The target was the DUF3427 domain-containing protein from Methanogenium: MNTSESLNLFSLYSRNDLKKLFQIEDATINNGIFKPKGHSSVWLFVTKNKTLDRTNYYDDLSDRKLTFEGQTAGRTDGMILDHEEDGNEIILFYREKRDEHPKYAFKYCGRFQYVSHSRDKPKRFDLHAMDLGVSDS

The starting binder was a nanobody (VHH), numbered sequentially along its chain: QVQLQESGGGLVQPGGSLRLSCIASGRISSTYLFGWFRQVPGKERTFVSGIERSTDSTYYVNSVKGRFTISRDRAKNTVYLQMNSLKPEDTAVYYCAAIGRNLVNMYWGQGTQVTVSS

This is the structural model for those sequences.
């Protein structure tokens, strides 16, 4: 089941909201990259990584492009690299600061597609938004 | 930094039509996407349709595809939602929104009521 079908674009969801909605008991939902059992979705929880002196290679969403660092040891890299081959969507829960929203919630920003990566341990991934179209029309 | 004002709501019978308008002013160039959201009492606002400021590319949720059309008049800085074949489940307060390039910074209008009832 694609969990995106049960979510509203641009709505706020905390991890607890998602646990209730999808009946998740798996504590790994607290990680940045999570695949709920029984669903065809990989969930990304991304907080913008901002410091005044960092201008490159940060967790960031702009112009439908997401850049983020994967898990340090690479244990979840396959969830992203192989998502299309595995028949899984990637969906993004994004916030600019940890406490930006009540209940530490994230804004649901829709589905994203893997494009490329660099580095290793952690890899740096580049993804593009699918639901806010790349159409020129 | 973007000011939004909706109009065009009202009472309509099932199968009827309404056209919503949203006049945008202020720092419009900072907007990536103009959107329409709707809210039923006791529930949160949900996305309905959007149009990109720069490309005019359009987006619709499945429940409104083929019935609703988003468009804009660049000269008047106005965004429209043409709502056809209205159903009682379309009853809601409709909000215009301006969505920033990071997809999370949002500016809202005050909303306009749409009621679909026989």
């Amino acid at each position: 089941m694609n969990t995106s079908e049960s979510l509203n674009l641009f709505s706020l969801y905390s991890r607890n909201d998602l646990k209730k909605l999808f009946q998740i008991e798996d504590a790994t939902i607290n990680n940045g990259i999570f695949k709920p059992k029984g669903h065809s979705s990989v969930w990304l929880f991304v907080t913008k990584n901002k410091t005044l002196d960092r201008t490159n290679y940060y967790d960031d969403l702009s112009d439908r492009k997401l850049t983020f660092e994967g898990q340090t040891a690479g244990r979840t890299d396959g969830m992203i690299l192989d998502h299309e081959e595995d028949g899984n969507e990637i969906i993004l829960f994004y916030r600019e600061k940890r406490d930006e929203h009540p209940k530490y919630a994230f804004k649901y920003c829709g589905r994203f597609q893997y494009v490329s990566h660099s580095r290793d341990k952690p890899k740096r991934f580049d993804l593009h938004a699918m639901d806010l179209g790349v159409s020129d029309s | 930094q973007v000011q939004l004002q909706e109009s065009g709501g009202g009472l309509v019978q099932p199968g009827g039509s309404l056209r919503l308008s949203c006049i945008a002013s202020g720092r419009i160039s900072s907007t990536y996407l103009f959107g329409w959201f709707r809210q039923v009492p006791g529930k949160e606002r949900t996305f309905v349709s959007g149009i990109e400021r720069s490309t005019d590319s359009t987006y619709y949720v499945n429940s409104v595809k083929g019935r609703f059309t988003i468009s804009r008049d660049r000269a008047k800085n106005t965004v429209y939602l043409q709502m056809n074949s209205l159903k009682p489940e379309d009853t809601a307060v409709y909000y215009c929104a301006a969505i920033g390039r990071n997809l999370v910074n949002m500016y809202w209008g005050q909303g306009t009521q749409v009621t679909v009832s026989s």

All structures and outcomes here were predicted by computer, and none was checked by experiment.

Round 1 changed Y to I at position 59, in the binder's CDR2. The tyrosine had rested against target residues D131, L132 and G133 and hydrogen-bonded to the G133 backbone. Against the starting design, predicted binding came out better, and the variant became the baseline. I59 touched only L132, while binder S57 settled against G133 and binder Y32 against target D63. The smaller side chain may have let its neighbours sit closer.

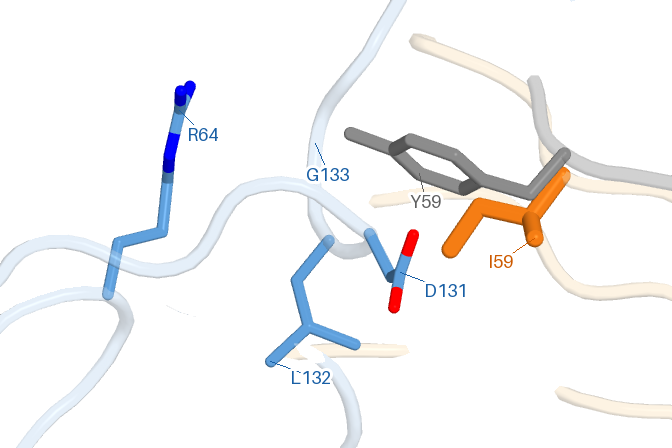
Y to I at position 59, with the old side chain gray, the new one orange and target residues R64, D131, L132 and G133 blue. Only one of the repeated predictions is pictured each time, with dashes for its possible hydrogen bonds; the text counts only contacts that most of the models share.

Round 2 changed L to F at position 103, in CDR3, where the leucine sat in a hydrophobic patch formed by target F10, L61, C109 and L132. Here the edit lowered predicted binding and was dropped. F103 kept those contacts and reached target D63, but binder V104 no longer lay against target K107. In this setting, the larger ring may have displaced the adjoining part of the loop.

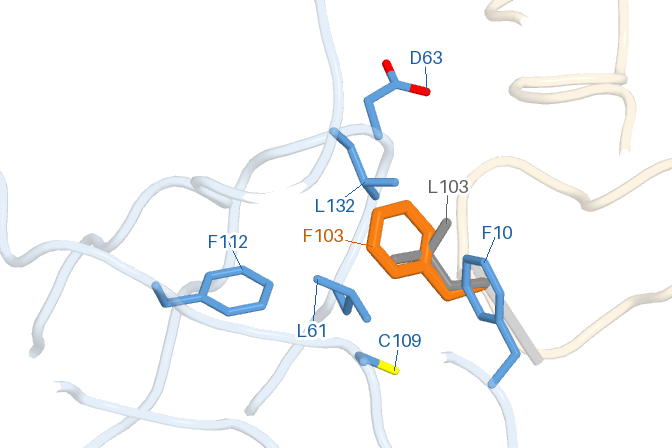
L to F at position 103, among target F10, L61, D63, C109 and L132.

Round 3 changed R to V at position 101, in CDR3. The arginine had lain against target D63, forming a salt bridge and a hydrogen bond between backbones. The valine variant was predicted to bind the target worse, so the baseline stood. Only the backbone bond survived, and binder S57 and V104 drew away from target G133 and K107, respectively. Nothing in this pose appeared to make up for the lost side-chain contacts.

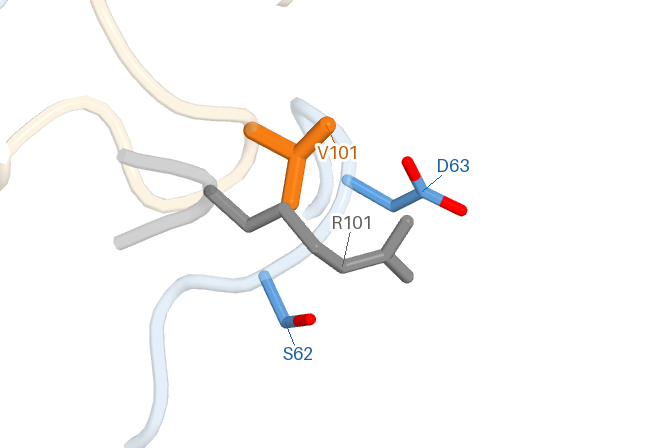
R to V at position 101, beside target S62 and D63.

Round 4 combined T to S at position 55 and I to Y at position 59, both in CDR2, with N to T at position 105 in CDR3. T55 had no stable contact, I59 touched target L132, and N105 grazed target E100. Relative to the baseline, the edits made the modelled interaction weaker and were discarded. Y59 lay against target D131, S55 and T105 had no regular partner, and binder Y32 left target D63. A cost from the tyrosine would fit round 1, though it was not isolated here.

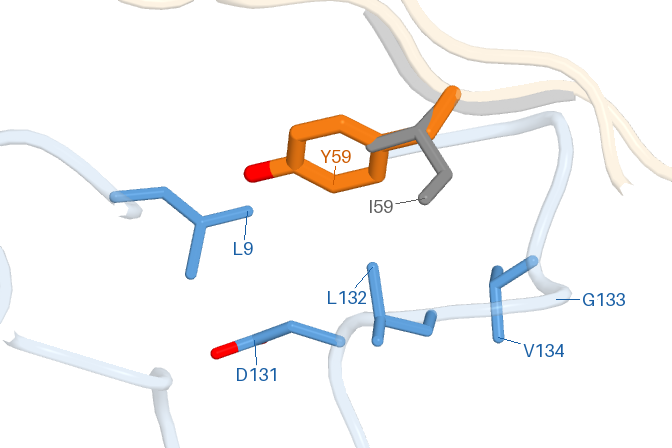
I to Y at position 59, near target D131, L132 and G133.

Round 5 changed I to Y at position 99, a CDR3 residue that leaned on target F10. With this edit, the binder was expected to grip the target far worse, and I99 stayed. The variant could not be placed reliably on the target, leaving no contacts to inspect. One possibility was that the space beside F10 could not hold a bulky ring with a polar tip.

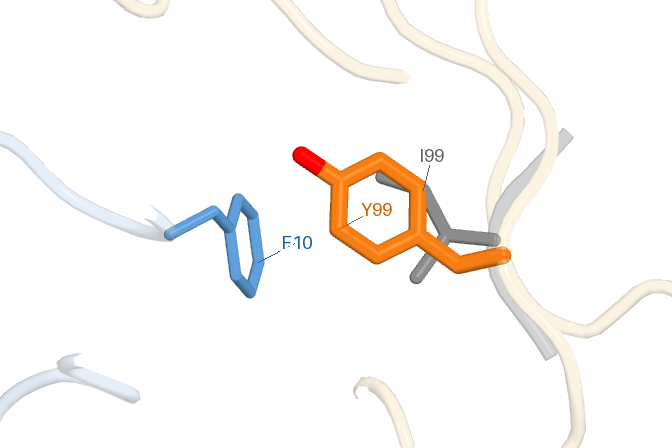
I to Y at position 99, with target F10.

Round 6 changed Y to R at position 32, in CDR1, where the tyrosine touched target D63, R64 and L132. Against the baseline, the prediction was far worse, and the edit was dropped. R32 hydrogen-bonded to the D63 backbone but brought its positive charge close to R64. Binder R101, N102 and V104 also lost packing. Repulsion from R64 probably outweighed the new bond.

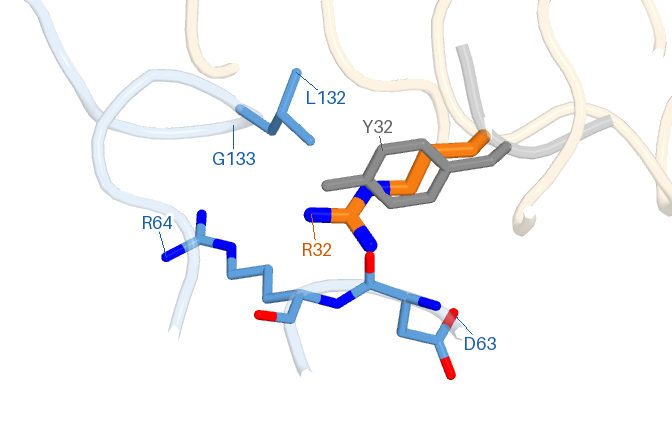
Y to R at position 32, near target D63, R64 and L132.

Round 7 combined S to N at position 57 in CDR2, I to Y at position 59 and L to M at position 103. S57 had hydrogen-bonded to the backbone of target G133, I59 had touched target L132, and L103 had occupied the hydrophobic patch. Here the edits reduced computed binding, and none was kept. M103 had the same partners as the leucine, and Y59 bonded to the L132 backbone, but N57 only brushed target S135. Losing the serine's bond may have contributed, as may restoring the tyrosine.

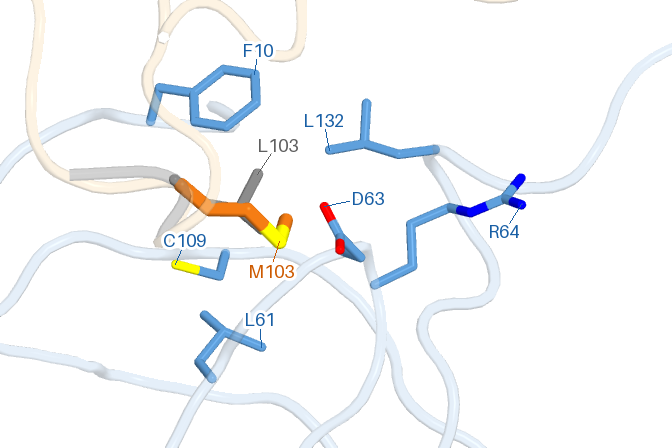
L to M at position 103, among target F10, L61, C109 and L132.

Round 8 changed N to Y at position 102, in CDR3. The asparagine had sat against target E96 and hydrogen-bonded to it. The tyrosine variant was predicted to bind far worse and was set aside. No dependable arrangement of the complex emerged, so the cause remained uncertain; the ring may have been too large for this part of the loop.

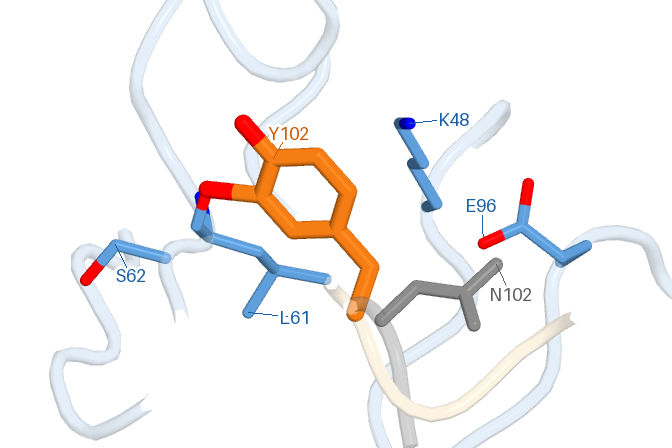
N to Y at position 102, with target K48, L61, S62 and E96.

Round 9 combined Y to F at position 32 and L to D at position 33, both in CDR1, with L to F at position 103. On the target, Y32 had touched D63, R64 and L132, L33 had touched F10, and L103 had sat in the hydrophobic patch. Relative to the baseline, the edits made the predicted interaction stronger, and all were carried forward.

The binder shifted on the target. D33 formed a salt bridge with R64, while F103 added target R64 and A129 to the leucine's partners and made a backbone hydrogen bond to target K107. Binder R101 gained a backbone bond to R64, though F32 lost steady contact and binder N102 left target E96. Since F103 alone had fared worse, the CDR1 edits probably allowed a pose that suited the ring.

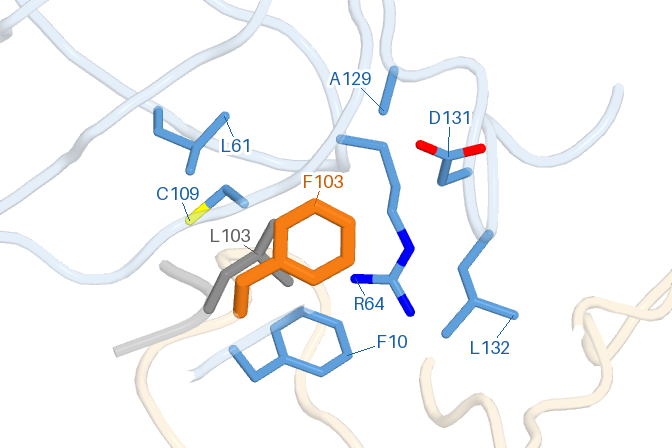
L to F at position 103, among target F10, L61, R64, C109, A129 and L132.

Round 10 combined D to L at position 33, I to Y at position 59 and N to K at position 105. D33 had paired with target R64 and touched L132, I59 had rested on target D131, and N105 had no lasting contact. With these edits, the binder's modelled grip was far worse, and the baseline stood. The pose moved again: L33 returned to target F10, binder F103 lost R64 and A129, and binder R101 lost its backbone bond to R64. Y59 touched D131 and L132, while K105 stayed free. The leucine may have undone the previous shift, though it was not tested alone.

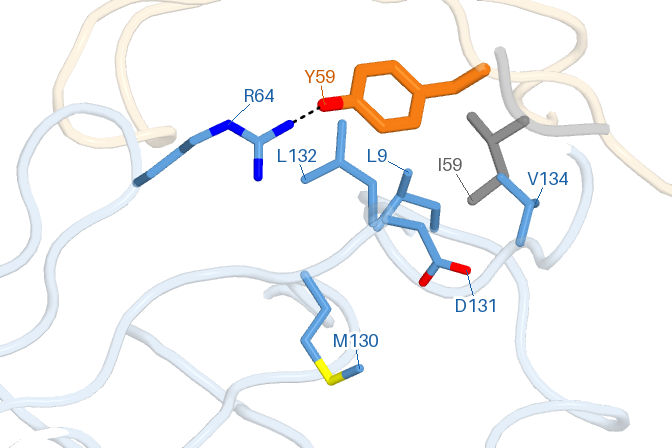
I to Y at position 59, near target L9, D131 and L132.

Round 11 changed S to D at position 54, a CDR2 residue that just reached target S135. Against the baseline, predicted binding came out better, and the edit was kept. D54 had no stable partner, so its own contacts did not explain the gain. Elsewhere, binder V104 gained a backbone hydrogen bond to target K107, and binder R101 came close to the like charge of target R64. Extra negative charge in the vicinity of R64 may have helped at a distance.

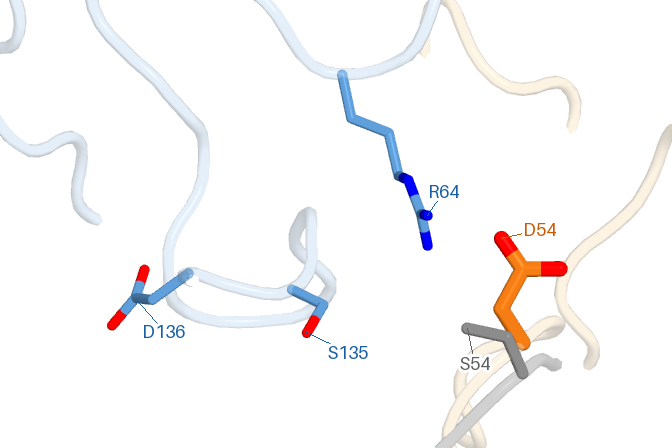
S to D at position 54, with target R64, S135 and D136.

Round 12 combined I to L at position 51 in CDR2, I to V at position 99 and R to V at position 101. I51 had grazed target L132, and I99 had leaned on target F10. R101 had bonded to the backbones of target D63 and R64, with a salt bridge to D63. Here the edits sharply lowered predicted binding and were discarded. L51 had no regular contact, V99 still touched F10, and V101 lost both the salt bridge and its hold on R64. Shortening two nearby CDR3 side chains may have loosened the loop, but the effects could not be separated.

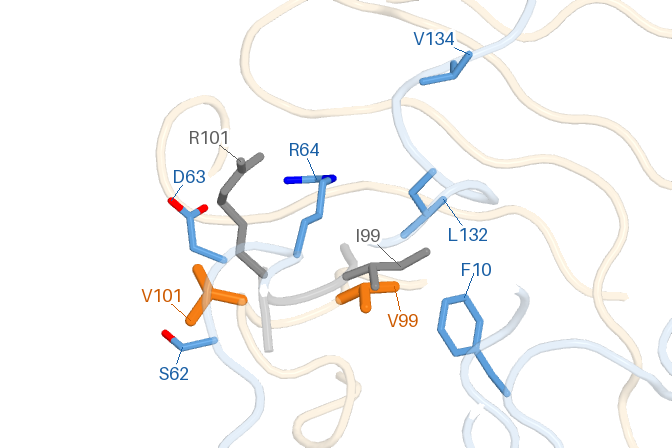
R to V at position 101 and I to V at position 99, near target F10, D63 and R64.

Round 13 combined G to P at position 100, R to Y at position 101 and F to G at position 103, all in CDR3. G100 had no stable contact, R101 held target D63 and R64, and F103 filled the hydrophobic patch. This variant was computed to bind far worse and was dropped. The binder moved, Y101 lay against target L61 and S62, and P100 found no partner. G103 kept only the backbone bond to target K107. Emptying the patch was a likely cost, alongside the lost bonds at 101 and possible strain from proline.

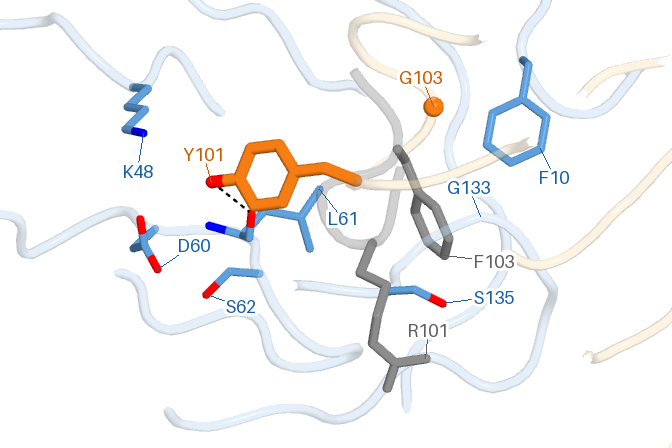
F to G at position 103 and R to Y at position 101, with target F10, L61 and S62.

Round 14 combined R to Y at position 53 in CDR2, R to V at position 101 and N to T at position 105. Both arginines had sat near target R64, with R101 also salt-bridged to target D63, and N105 had been free. Relative to the baseline, the edits made the modelled interaction stronger, and all were carried forward.

Y53 brushed R64, T105 stayed free, and V101 kept the backbone bonds and packing with both D63 and R64. Binder T55 and F103 reached target S135 and F112, respectively. Less positive charge around R64 plausibly outweighed the lost salt bridge. V101 had appeared in poorer variants in rounds 3 and 12, so its value seemed to depend on its surroundings.

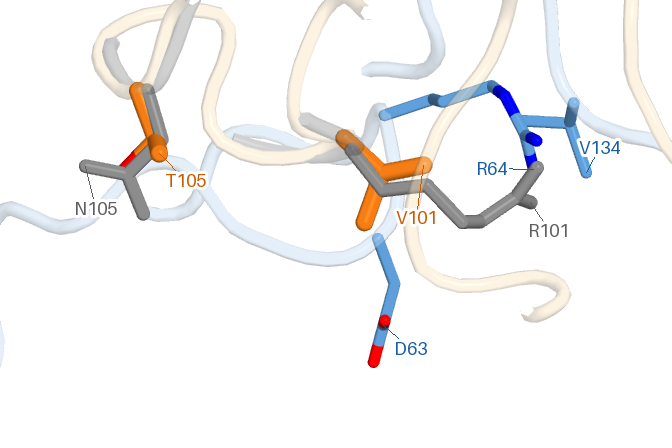
R to V at position 101 and N to T at position 105, with target D63 and R64.

Round 15 changed D to Q at position 33, where the aspartate formed a salt bridge with target R64 and touched L132. With this edit, the binder was predicted to grip the target about the same, and D33 stayed. Q33 lay against R64 without a salt bridge. Binder E52 also lost its bridge to R64, but gained contact with L132 and a hydrogen bond to the backbone of target G133. These new contacts may have offset the lost charge pairs.

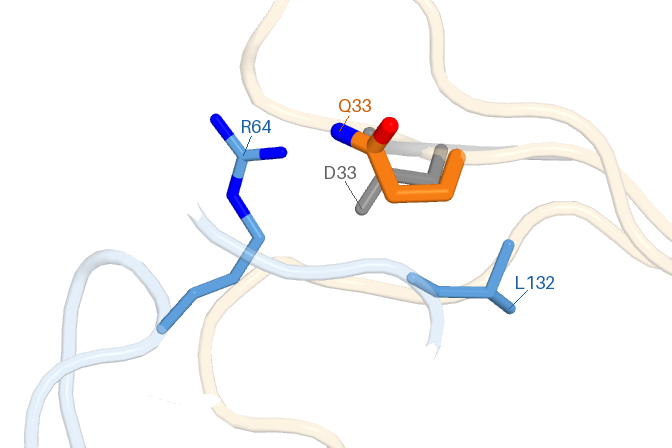
D to Q at position 33, beside target R64 and L132.

Round 16 changed G to F at position 50, a CDR2 residue in faint contact with target L132. Against the baseline, computed binding was far worse, and the glycine stayed. The prediction gave no trustworthy placement of the binder. There was probably no room for a ring where glycine had carried only a hydrogen.

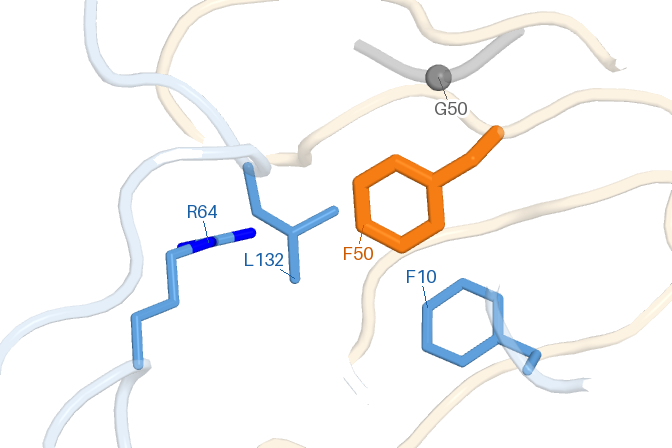
G to F at position 50, with target F10, R64 and L132.

Round 17 combined S to G at position 30 in CDR1 with Y to I at position 53 and T to D at position 55. S30 and Y53 had skimmed target R64, and T55 had rested on target S135. Here the edits kept predicted binding about steady, and the baseline was retained. G30 had no stable contact, I53 still skimmed R64, and D55 only brushed S135. Binder D54 gained a salt bridge to R64, while binder V104 lost its backbone bond to target K107, changes that may have cancelled out.

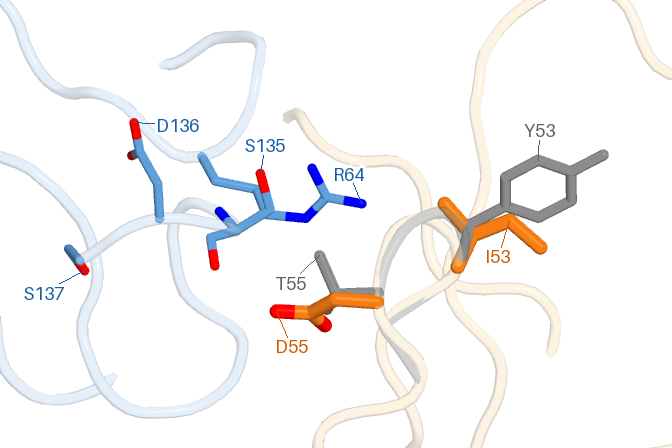
T to D at position 55 and Y to I at position 53, near target R64 and S135.

Round 18 changed D to M at position 33, again replacing the aspartate that paired with target R64 and touched L132. The methionine variant was expected to bind far worse and was discarded. M33 lay against target F10 and L132, and binder V101 lost its backbone bond to R64. This echoed the leucine in round 10. Since glutamine had been tolerated, the position seemed to need a polar side chain facing R64 more than a charge as such.

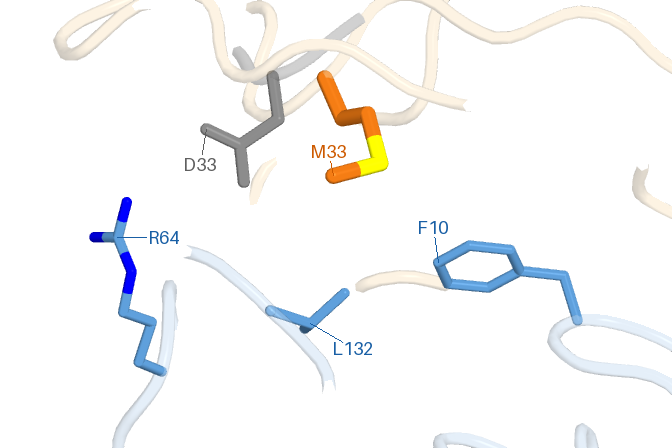
D to M at position 33, near target F10, R64 and L132.

The best design overall came from round 14 and was predicted to bind far better than the start, with a confidently modelled interface. It carried F32, D33, Y53, D54, I59, V101, F103 and T105 as its new residues, giving this sequence: QVQLQESGGGLVQPGGSLRLSCIASGRISSTFDFGWFRQVPGKERTFVSGIEYDTDSTIYVNSVKGRFTISRDRAKNTVYLQMNSLKPEDTAVYYCAAIGVNFVTMYWGQGTQVTVSS

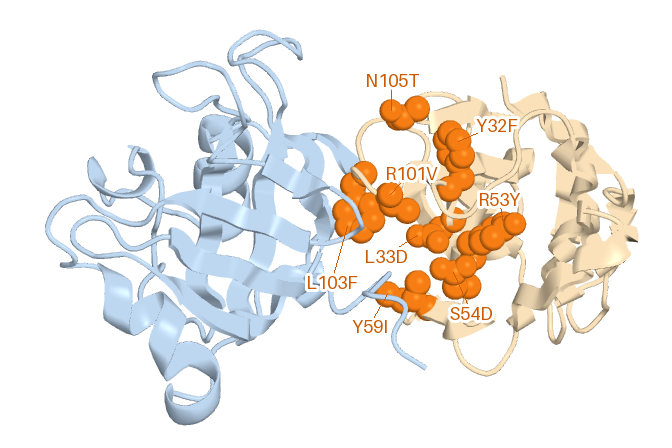
The whole final complex, with the target pale blue, the binder pale orange and side chains that differ from the start as orange spheres.

The predictions favored a binder that covered the target's hydrophobic patch and gave target R64 polar company. Binder position 103 needed a hydrophobic side chain against target F10, L61, C109 and L132, with phenylalanine favored only once CDR1 had changed too. Binder I99 and framework residues F37 and F47 completed the packing around F10. CDR3 was also held by its backbone, which bonded to target D63 and R64 from position 101 and to target K107 from positions 103 and 104.

Around R64, the predictions favored aspartate or glutamine at binder position 33, with acidic E52 and D54 nearby, while at position 59 they preferred isoleucine to tyrosine. They disfavored positive charge close to R64, a hydrophobic side chain at 33, and the aromatic rings tried at 50, 99 and 102. Removing the side chain at 103 also appeared costly, although it was only tried alongside other edits.